# Side-chain requirements of a minibinder against an HNH endonuclease

The target is an HNH endonuclease with the sequence: MPILNEPVILSDESLAVIRAKTNAPGFNYTSWGDADLEAVRCEIRNHYRDVQRLACVYCQAPVATRSAQGAPVEHIVPKSQHVGFMFEPKNLCVICPDCNEYKGKREVLVEPVLVAGRVNYPTNRMAFRIMHPHYDEYEDNIMRHNKVYVECSDKGGYTIYICNLNRFFRKFGRCDEFVNDAELVRRSERFYEDGRVDL

The starting minibinder has the sequence: MRLFEFNRREFDFFEEFKRIFDRHGRRDDERFIRRFIRELKRRGFSEEEILRLLLLLMEMLVVRRRGDEVKLSAEQHGGRVHILLRR

Backbone model:
Amino acid sequence: MPILNEPVILSDESLAVIRAKTNAPGFNYTSWGDADLEAVRCEIRNHYRDVQRLACVYCQAPVATRSAQGAPVEHIVPKSQHVGFMFEPKNLCVICPDCNEYKGKREVLVEPVLVAGRVNYPTNRMAFRIMHPHYDEYEDNIMRHNKVYVECSDKGGYTIYICNLNRFFRKFGRCDEFVNDAELVRRSERFYEDGRVDL
Amino acid sequence: MRLFEFNRREFDFFEEFKRIFDRHGRRDDERFIRRFIRELKRRGFSEEEILRLLLLLMEMLVVRRRGDEVKLSAEQHGGRVHILLRR
Repeated sequence: MPILNEPVILSDESLAVIRAKTNAPGFNYTSWGDADLEAVRCEIRNHYRDVQRLACVYCQAPVATRSAQGAPVEHIVPKSQHVGFMFEPKNLCVICPDCNEYKGKREVLVEPVLVAGRVNYPTNRMAFRIMHPHYDEYEDNIMRHNKVYVECSDKGGYTIYICNLNRFFRKFGRCDEFVNDAELVRRSERFYEDGRVDL
Repeated sequence: MRLFEFNRREFDFFEEFKRIFDRHGRRDDERFIRRFIRELKRRGFSEEEILRLLLLLMEMLVVRRRGDEVKLSAEQHGGRVHILLRR
């Protein structure tokens, strides 16, 4: 089963605020933090906090039960790259602060140029380089136990890389040759690049 | 190829464990992992040692889940043992 199967259904009040905001002059990706979107952010965060059972979609560690700063709303396709997807329900979830910091604004689309001008959010899970919380099954992509993560797929490997999911093991494992995420990333990137046959 | 580096004690446990792993091909992976960790704790392995051995076990389980044979080789380098897993 996908990690998420209940995209948010925004209230009429939130939809009205979003329409006003997106039609206003000067709307851009930094508008997400504006004070007039606070209720919208809260509605989105509360929905995904509940359906995710307080677990980050990438690392599965707990997110904060009350603090907004401890349960950031995640834009799966970063809002800085595709402002039109800012309020797309299937582009939204919650993650922990660490995954939020590590993932940042990194590219997640296989063909970002082809998506850049599109109005409609991609519906094919193969459009994404990462494990997509709404489209992919966690166990098909990542095997997790305790705080150790092993890729089951290229999407899983990229997700482990951009979110630095093995951060606990890197800090406390003490054997760099066996849990060298940088080495795993180098091998994965080299394999991924060599395995791309689109030419 | 995945490279794992262990001390002798970790390797001795792994050799014993490998026989158990081979017998459990159709078992629930999560239950198997929990039993593995419990046994390591019972034998007094440190948290770091358990994490290293867990990583190897999880890599082996991913290979088996794909339907492939788990192929390992071991080579001693001084007081350490290097295990290579074909991934």

Nothing here has been measured in an assay; the structures and all effects on binding are computed predictions.

## The binder's C-terminus and the middle of helix 3

Each trial is compared with its parent, the best design so far, which at first is the starting sequence. In the first trial, the R87Y substitution greatly reduces predicted affinity for the target. R87, the binder's last residue, rests against target E151 and hydrogen-bonds to its backbone. The tyrosine variant cannot be placed reliably on the target, perhaps because a rigid, neutral ring is a poor substitute for a flexible cation beside an acidic residue.

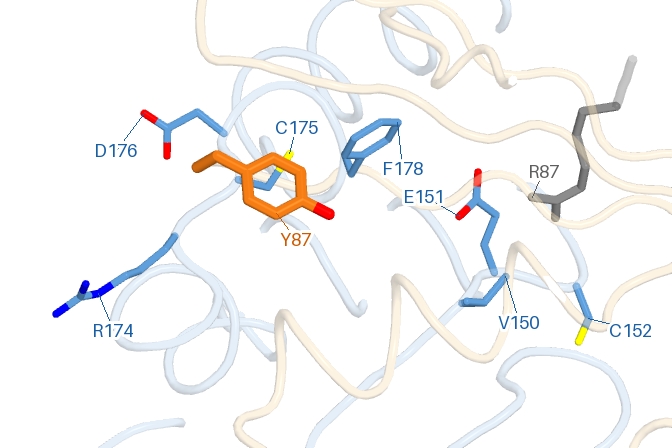
R87Y laid onto the parent's pose near target E151 and C152, with the old side chain in gray, the new one in orange and target residues in blue. Each close-up shows one of several predicted models, with close polar atoms joined by dashes; the text goes by what most predictions agree on, which may be fewer bonds.

The likely effect of M58F is that binding gets much weaker. In the parent, M58 on helix 3 lies across the target strand residues M143, R144, H145, V148 and V150, whereas the mutant has no dependable binding mode. Both side chains are hydrophobic, so shape is the probable cause: methionine can bend to follow a surface that a broad ring may not fit.

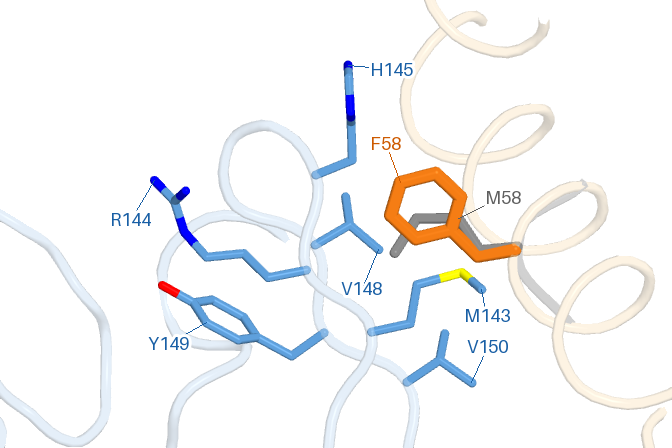
M58F overlaid on the parent's pose, with target M143, R144, H145, V148 and V150.

For L55A, the predicted binding outlook is strongly negative. L55, about a turn away on the same helix, meets the nonpolar target residues V148, F169 and V179. Alanine yields no convincing complex, presumably because its methyl group leaves much of this patch uncovered.

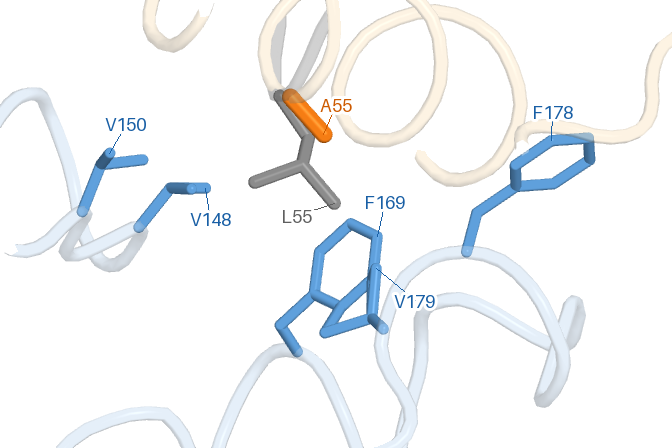
L55A overlaid on the parent's pose, with target V148, F169 and V179.

Applied to the parent, L55K is predicted to disfavor binding severely, and the bound arrangement is again uncertain. Lysine is long enough to reach target V148 and F169, but it would bring a charge into hydrophobic surroundings. Together, the two mutations suggest that binder position 55 needs both bulk and nonpolar character.

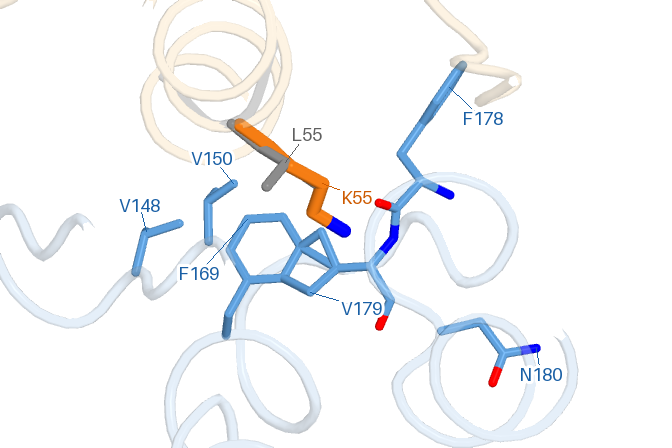
L55K overlaid on the parent's pose, with target V148, V150 and F169.

## Strand 1 and the first half of helix 3

Predicted affinity after R2Q and E48D, made together, stands below that of the parent. R2 on binder strand 1 forms a salt bridge with target E151, while E48 on helix 3 only grazes target F172, G173 and R174. Glutamine cannot preserve the charge pair, which makes it the more obvious suspect. However, the variant has no trustworthy pose, and the shortening of E48 may also contribute.

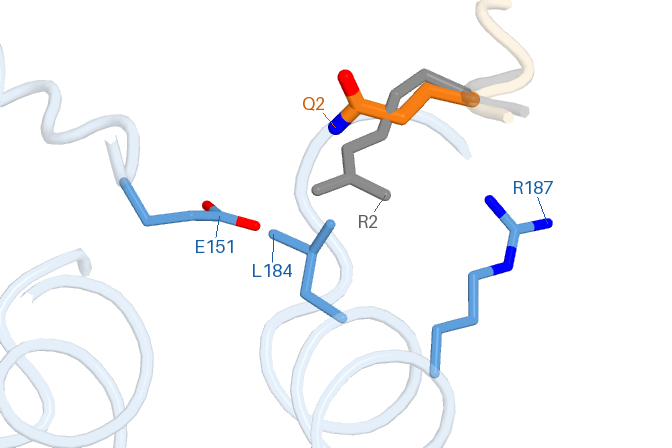
R2Q overlaid on the parent's pose, with target E151, L184 and R187.

The next trial models R52Q, which appears to impair binding greatly. R52 on helix 3 lies against target F169 and C175 and hydrogen-bonds to the backbone of target G173. With glutamine, no well-defined complex emerges. Arginine offers a long packing surface that ends in hydrogen-bond donors, and the shorter glutamine may be unable to serve both roles.

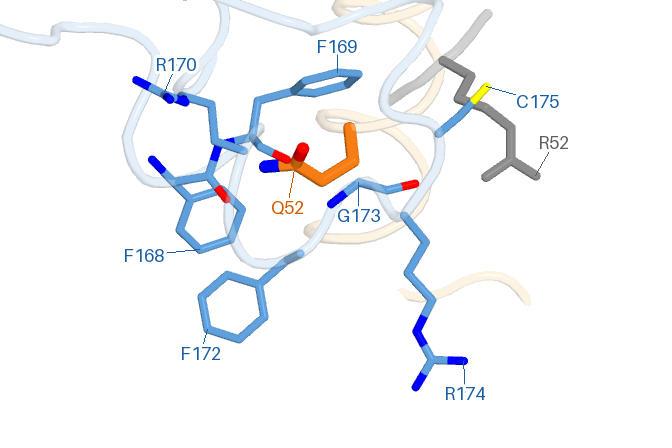
R52Q overlaid on the parent's pose, with target F169, G173 and C175.

The paired F4A and L54F substitutions sharply reduce computed affinity. F4 on strand 1 has only a marginal contact with target F178, and L54 on helix 3 sits against target H145. The variant's placement is too uncertain to show whether removing one ring or adding the other is responsible. The starting design remains the parent.

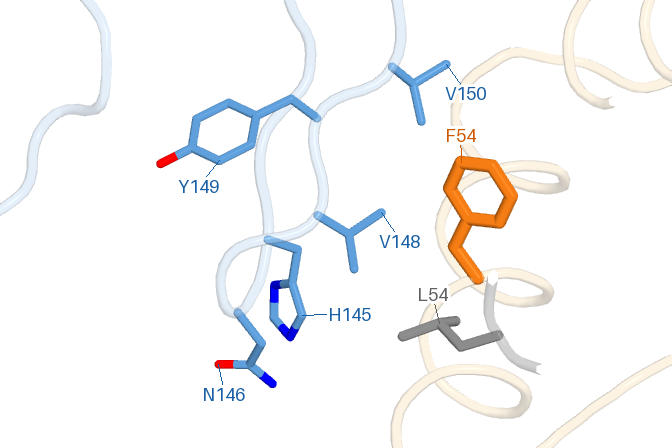
L54F with target H145, N146 and V148.

## Helices 2 and 3 against the target's strands

The likely effect of I37E is that binding gets much stronger. Isoleucine at this helix 2 position scarcely reaches target H145 and N146, whereas glutamate hydrogen-bonds to both. A carboxylate plausibly suits these polar residues, to which a hydrocarbon side chain can offer no hydrogen bond.

The binder also shifts, so the gain may not be wholly local. Its E47 and E75 come to rest on target F168 and F191, respectively, while its E5 leaves target F178 and its R52 leaves target C175. I37E is carried forward.

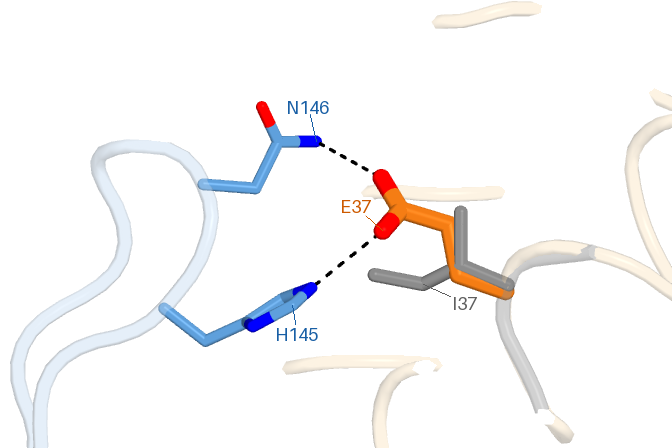
I37E with target H145 and N146, the old binder laid onto the new pose.

For R34E combined with L55F, the predicted binding outlook is positive. Position 34 on helix 2 merely brushes target H145 with either charge. At position 55, phenylalanine keeps leucine's contacts with target V148 and F169 and extends to V150, N166 and F178. Fuller coverage of this largely nonpolar patch is a reasonable explanation, although the trial does not separate the mutations. Both join I37E in the new parent.

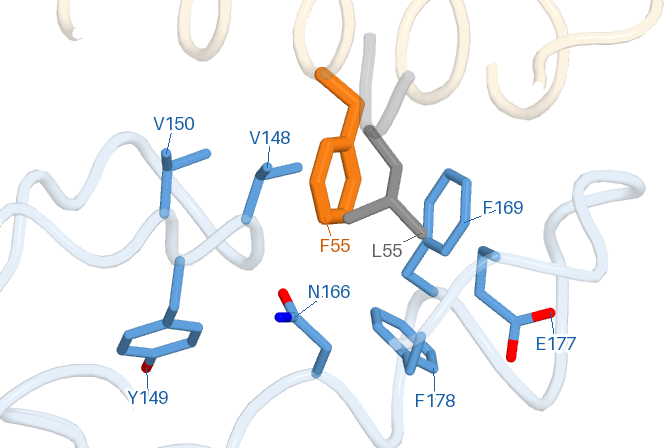
L55F with target V148, V150, N166, F169 and F178.

## The edges of the interface

Applied to this parent, R65W and L72K together disfavor binding in the prediction. R65 on helix 3 lightly touches target E139, M143 and C152, and tryptophan retains only the faint contact with M143. L72 on strand 2 lies against target L199 and shares a backbone hydrogen bond with it, but K72 makes no persistent contact. Lysine has the same backbone groups, so the leucine side chain may be what holds that pairing in place, though either mutation could account for the decline.

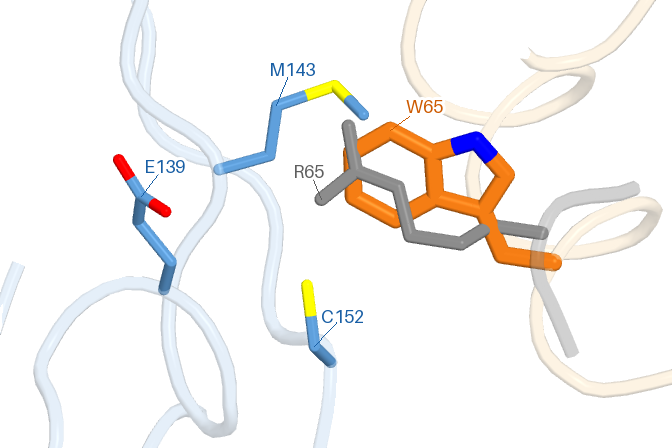
R65W with target E139, M143 and C152.

Computed affinity after E47R stands about level with that of the parent. In this comparison, glutamate on helix 3 only skims target F168, while arginine settles against the ring. Neither the closer contact nor the reversed charge brings a clear benefit, which suggests a tolerant position. The parent keeps E47.

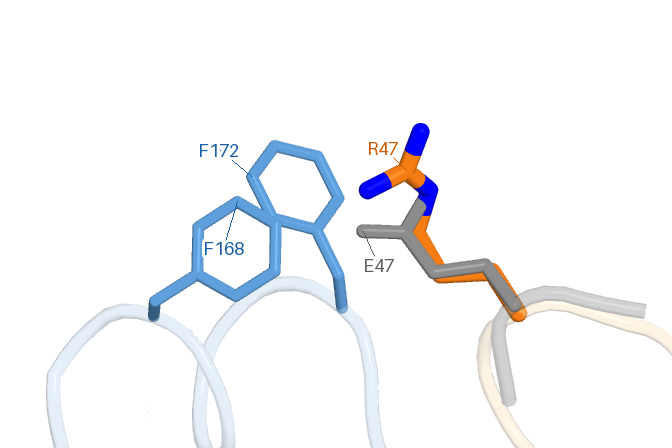
E47R with target F168 and F172.

Modeled next is L3F with L54F, a pair that appears to impair binding substantially. On strand 1, position 3 exchanges its packing against target L184 for a glancing contact with R187. F54 still meets target H145, but binder E37 loses its hydrogen bond to that histidine, and new packing between binder R65 and target M143 evidently does not compensate. The larger ring at 54 may disturb the arrangement around H145. Both variants containing L54F fare badly, although neither tests it alone.

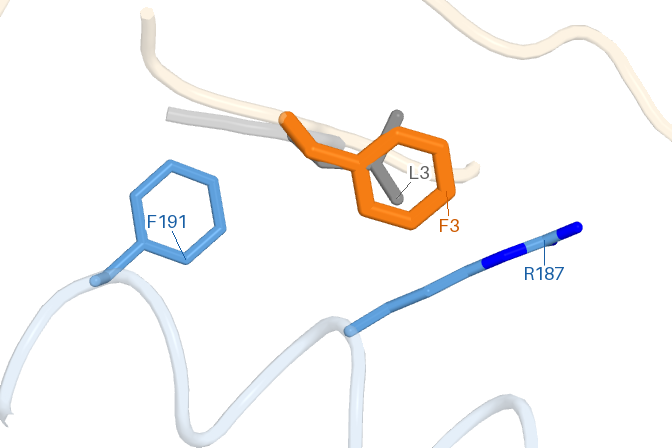
L3F with target R187 and F191, the old binder laid onto the new pose.

## The helical face around target H145 and V150

The I33N and F55L substitutions are together roughly neutral with respect to predicted affinity, and neither is retained. N33 on helix 2 rests on target H145 as isoleucine does, while the restored L55 keeps target V148 and F169 but gives up V150, N166 and F178. Elsewhere, binder D29 and E34 gain packing against target M143 and H145, respectively, and binder R65 hydrogen-bonds to the backbone of target E139. These additions may offset the smaller side chain at 55, or phenylalanine may matter less than its contacts imply.

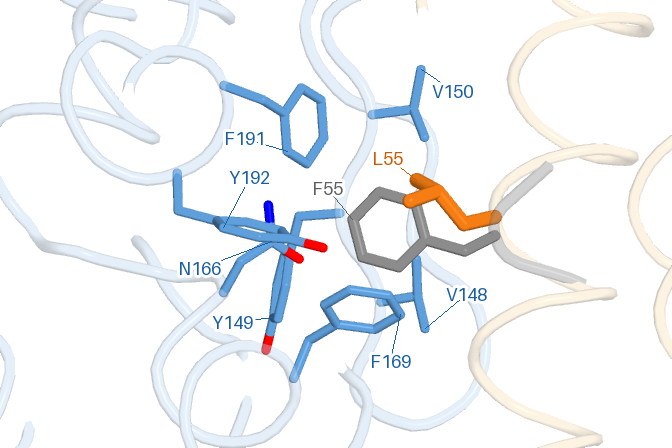
F55L with target V148, V150, N166 and F169.

The likely effect of E37Y is that binding gets far weaker. The parent's glutamate hydrogen-bonds to target H145 and N146, and with tyrosine no reliable complex is obtained. Tyrosine can form hydrogen bonds too, but its neutral hydroxyl sits at the end of a bulky ring. Since isoleucine is also much poorer here, the site seems to prefer the charge or geometry of a carboxylate.

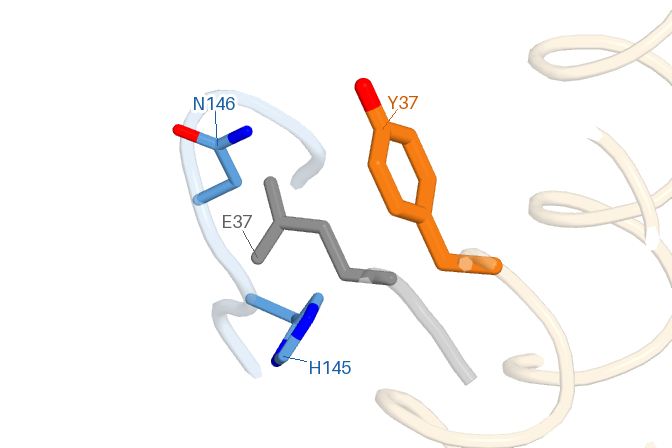
E37Y with target H145 and N146.

For F55W together with V62M, the predicted binding outlook is negative. W55 holds on to target V148, N166 and F169 but loses V150 and F178, while M62, further along helix 3, meets target M143, V150 and C152 just as valine does. The binder shifts: its E47 forms a salt bridge with target K147, its L51 reaches target N146 and V148, and its L61 parts from target M143. Tryptophan may be too large for the patch, although the longer side chain at 62 could also displace the helix.

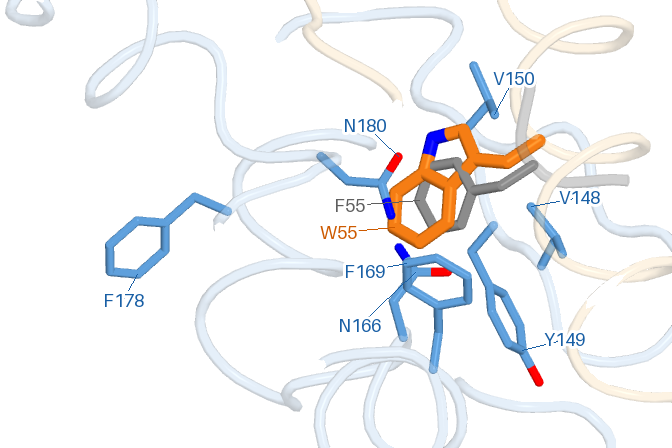
F55W with target V148, V150, N166, F169 and F178.

Applied to the parent, R65Y is expected to disfavor binding. Arginine's light contacts with target E139, M143 and C152 give way to a tyrosine with no stable partner on the target. Such faint contacts explain little by themselves, but a positive charge near target E139 may help at a distance. That reading also fits the earlier variant containing R65W.

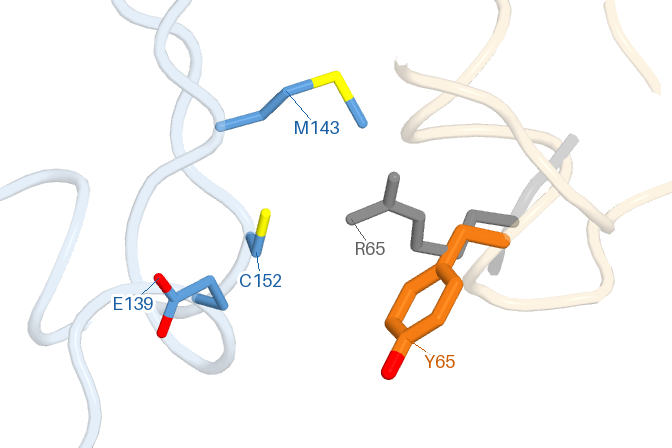
R65Y with target E139, M143 and C152.

Predicted affinity after E59S stands above that of the parent. E59 on helix 3 leans on target V150, but in doing so brings its negative charge close to target E151. Serine is uncharged and hardly reaches V150. Relief of the repulsion probably outweighs the lost packing, and the mutation is kept.

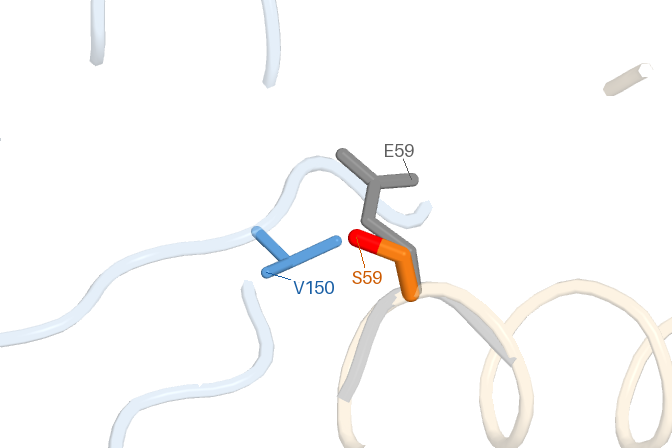
E59S with target V150.

## The interface as a whole

The best design of the series carries R34E, I37E, L55F and E59S. It ranks far above the starting design in predicted binding, and its interface is modeled with confidence.

Its sequence is: MRLFEFNRREFDFFEEFKRIFDRHGRRDDERFIERFERELKRRGFSEEEILRLLFLLMSMLVVRRRGDEVKLSAEQHGGRVHILLRR

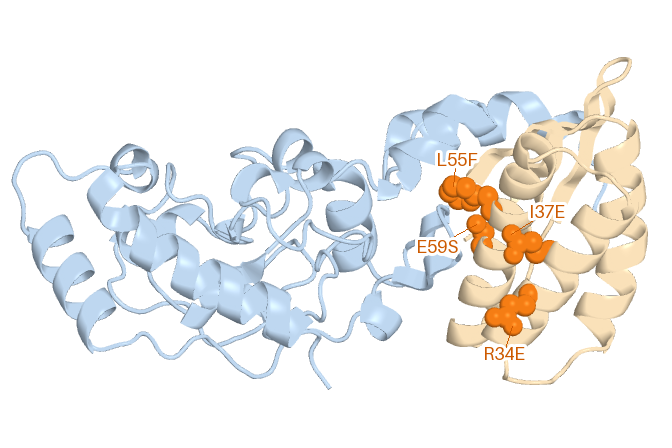
The whole final complex, with the target in pale blue, the binder in pale orange and the side chains that differ from the start as orange spheres.

The predictions favor a binder that presents a closely fitted hydrophobic face on helix 3. At its center are a flexible methionine at 58, spanning the target's strands, and phenylalanine or leucine at 55, against target V148 and F169. Binder L51, L54, L61 and V62 extend this face. A further site gathers binder F11, F14, L72, A74 and I83 around target L199, with strand 2 hydrogen-bonding to the target's C-terminal backbone, although no trial isolates its contribution.

Around the hydrophobic center, the predictions favor glutamate at binder position 37 for target H145 and N146, and arginine at 52 for target F169 and the G173 backbone. Near target E151 they favor arginine at binder position 87, probably also at 2, and a small neutral residue such as serine at 59. Arginine is preferred at 65 as well, while 47 accepts either glutamate or arginine.

The choices predicted to weaken binding are alanine or lysine at 55, glutamine at 52, isoleucine at 37 and an acidic side chain beside target E151. Aromatic replacements are also best avoided at binder positions 37, 58, 65 and 87, as are, on the less direct evidence of paired mutations, phenylalanine at 54, tryptophan at 55 and lysine at 72.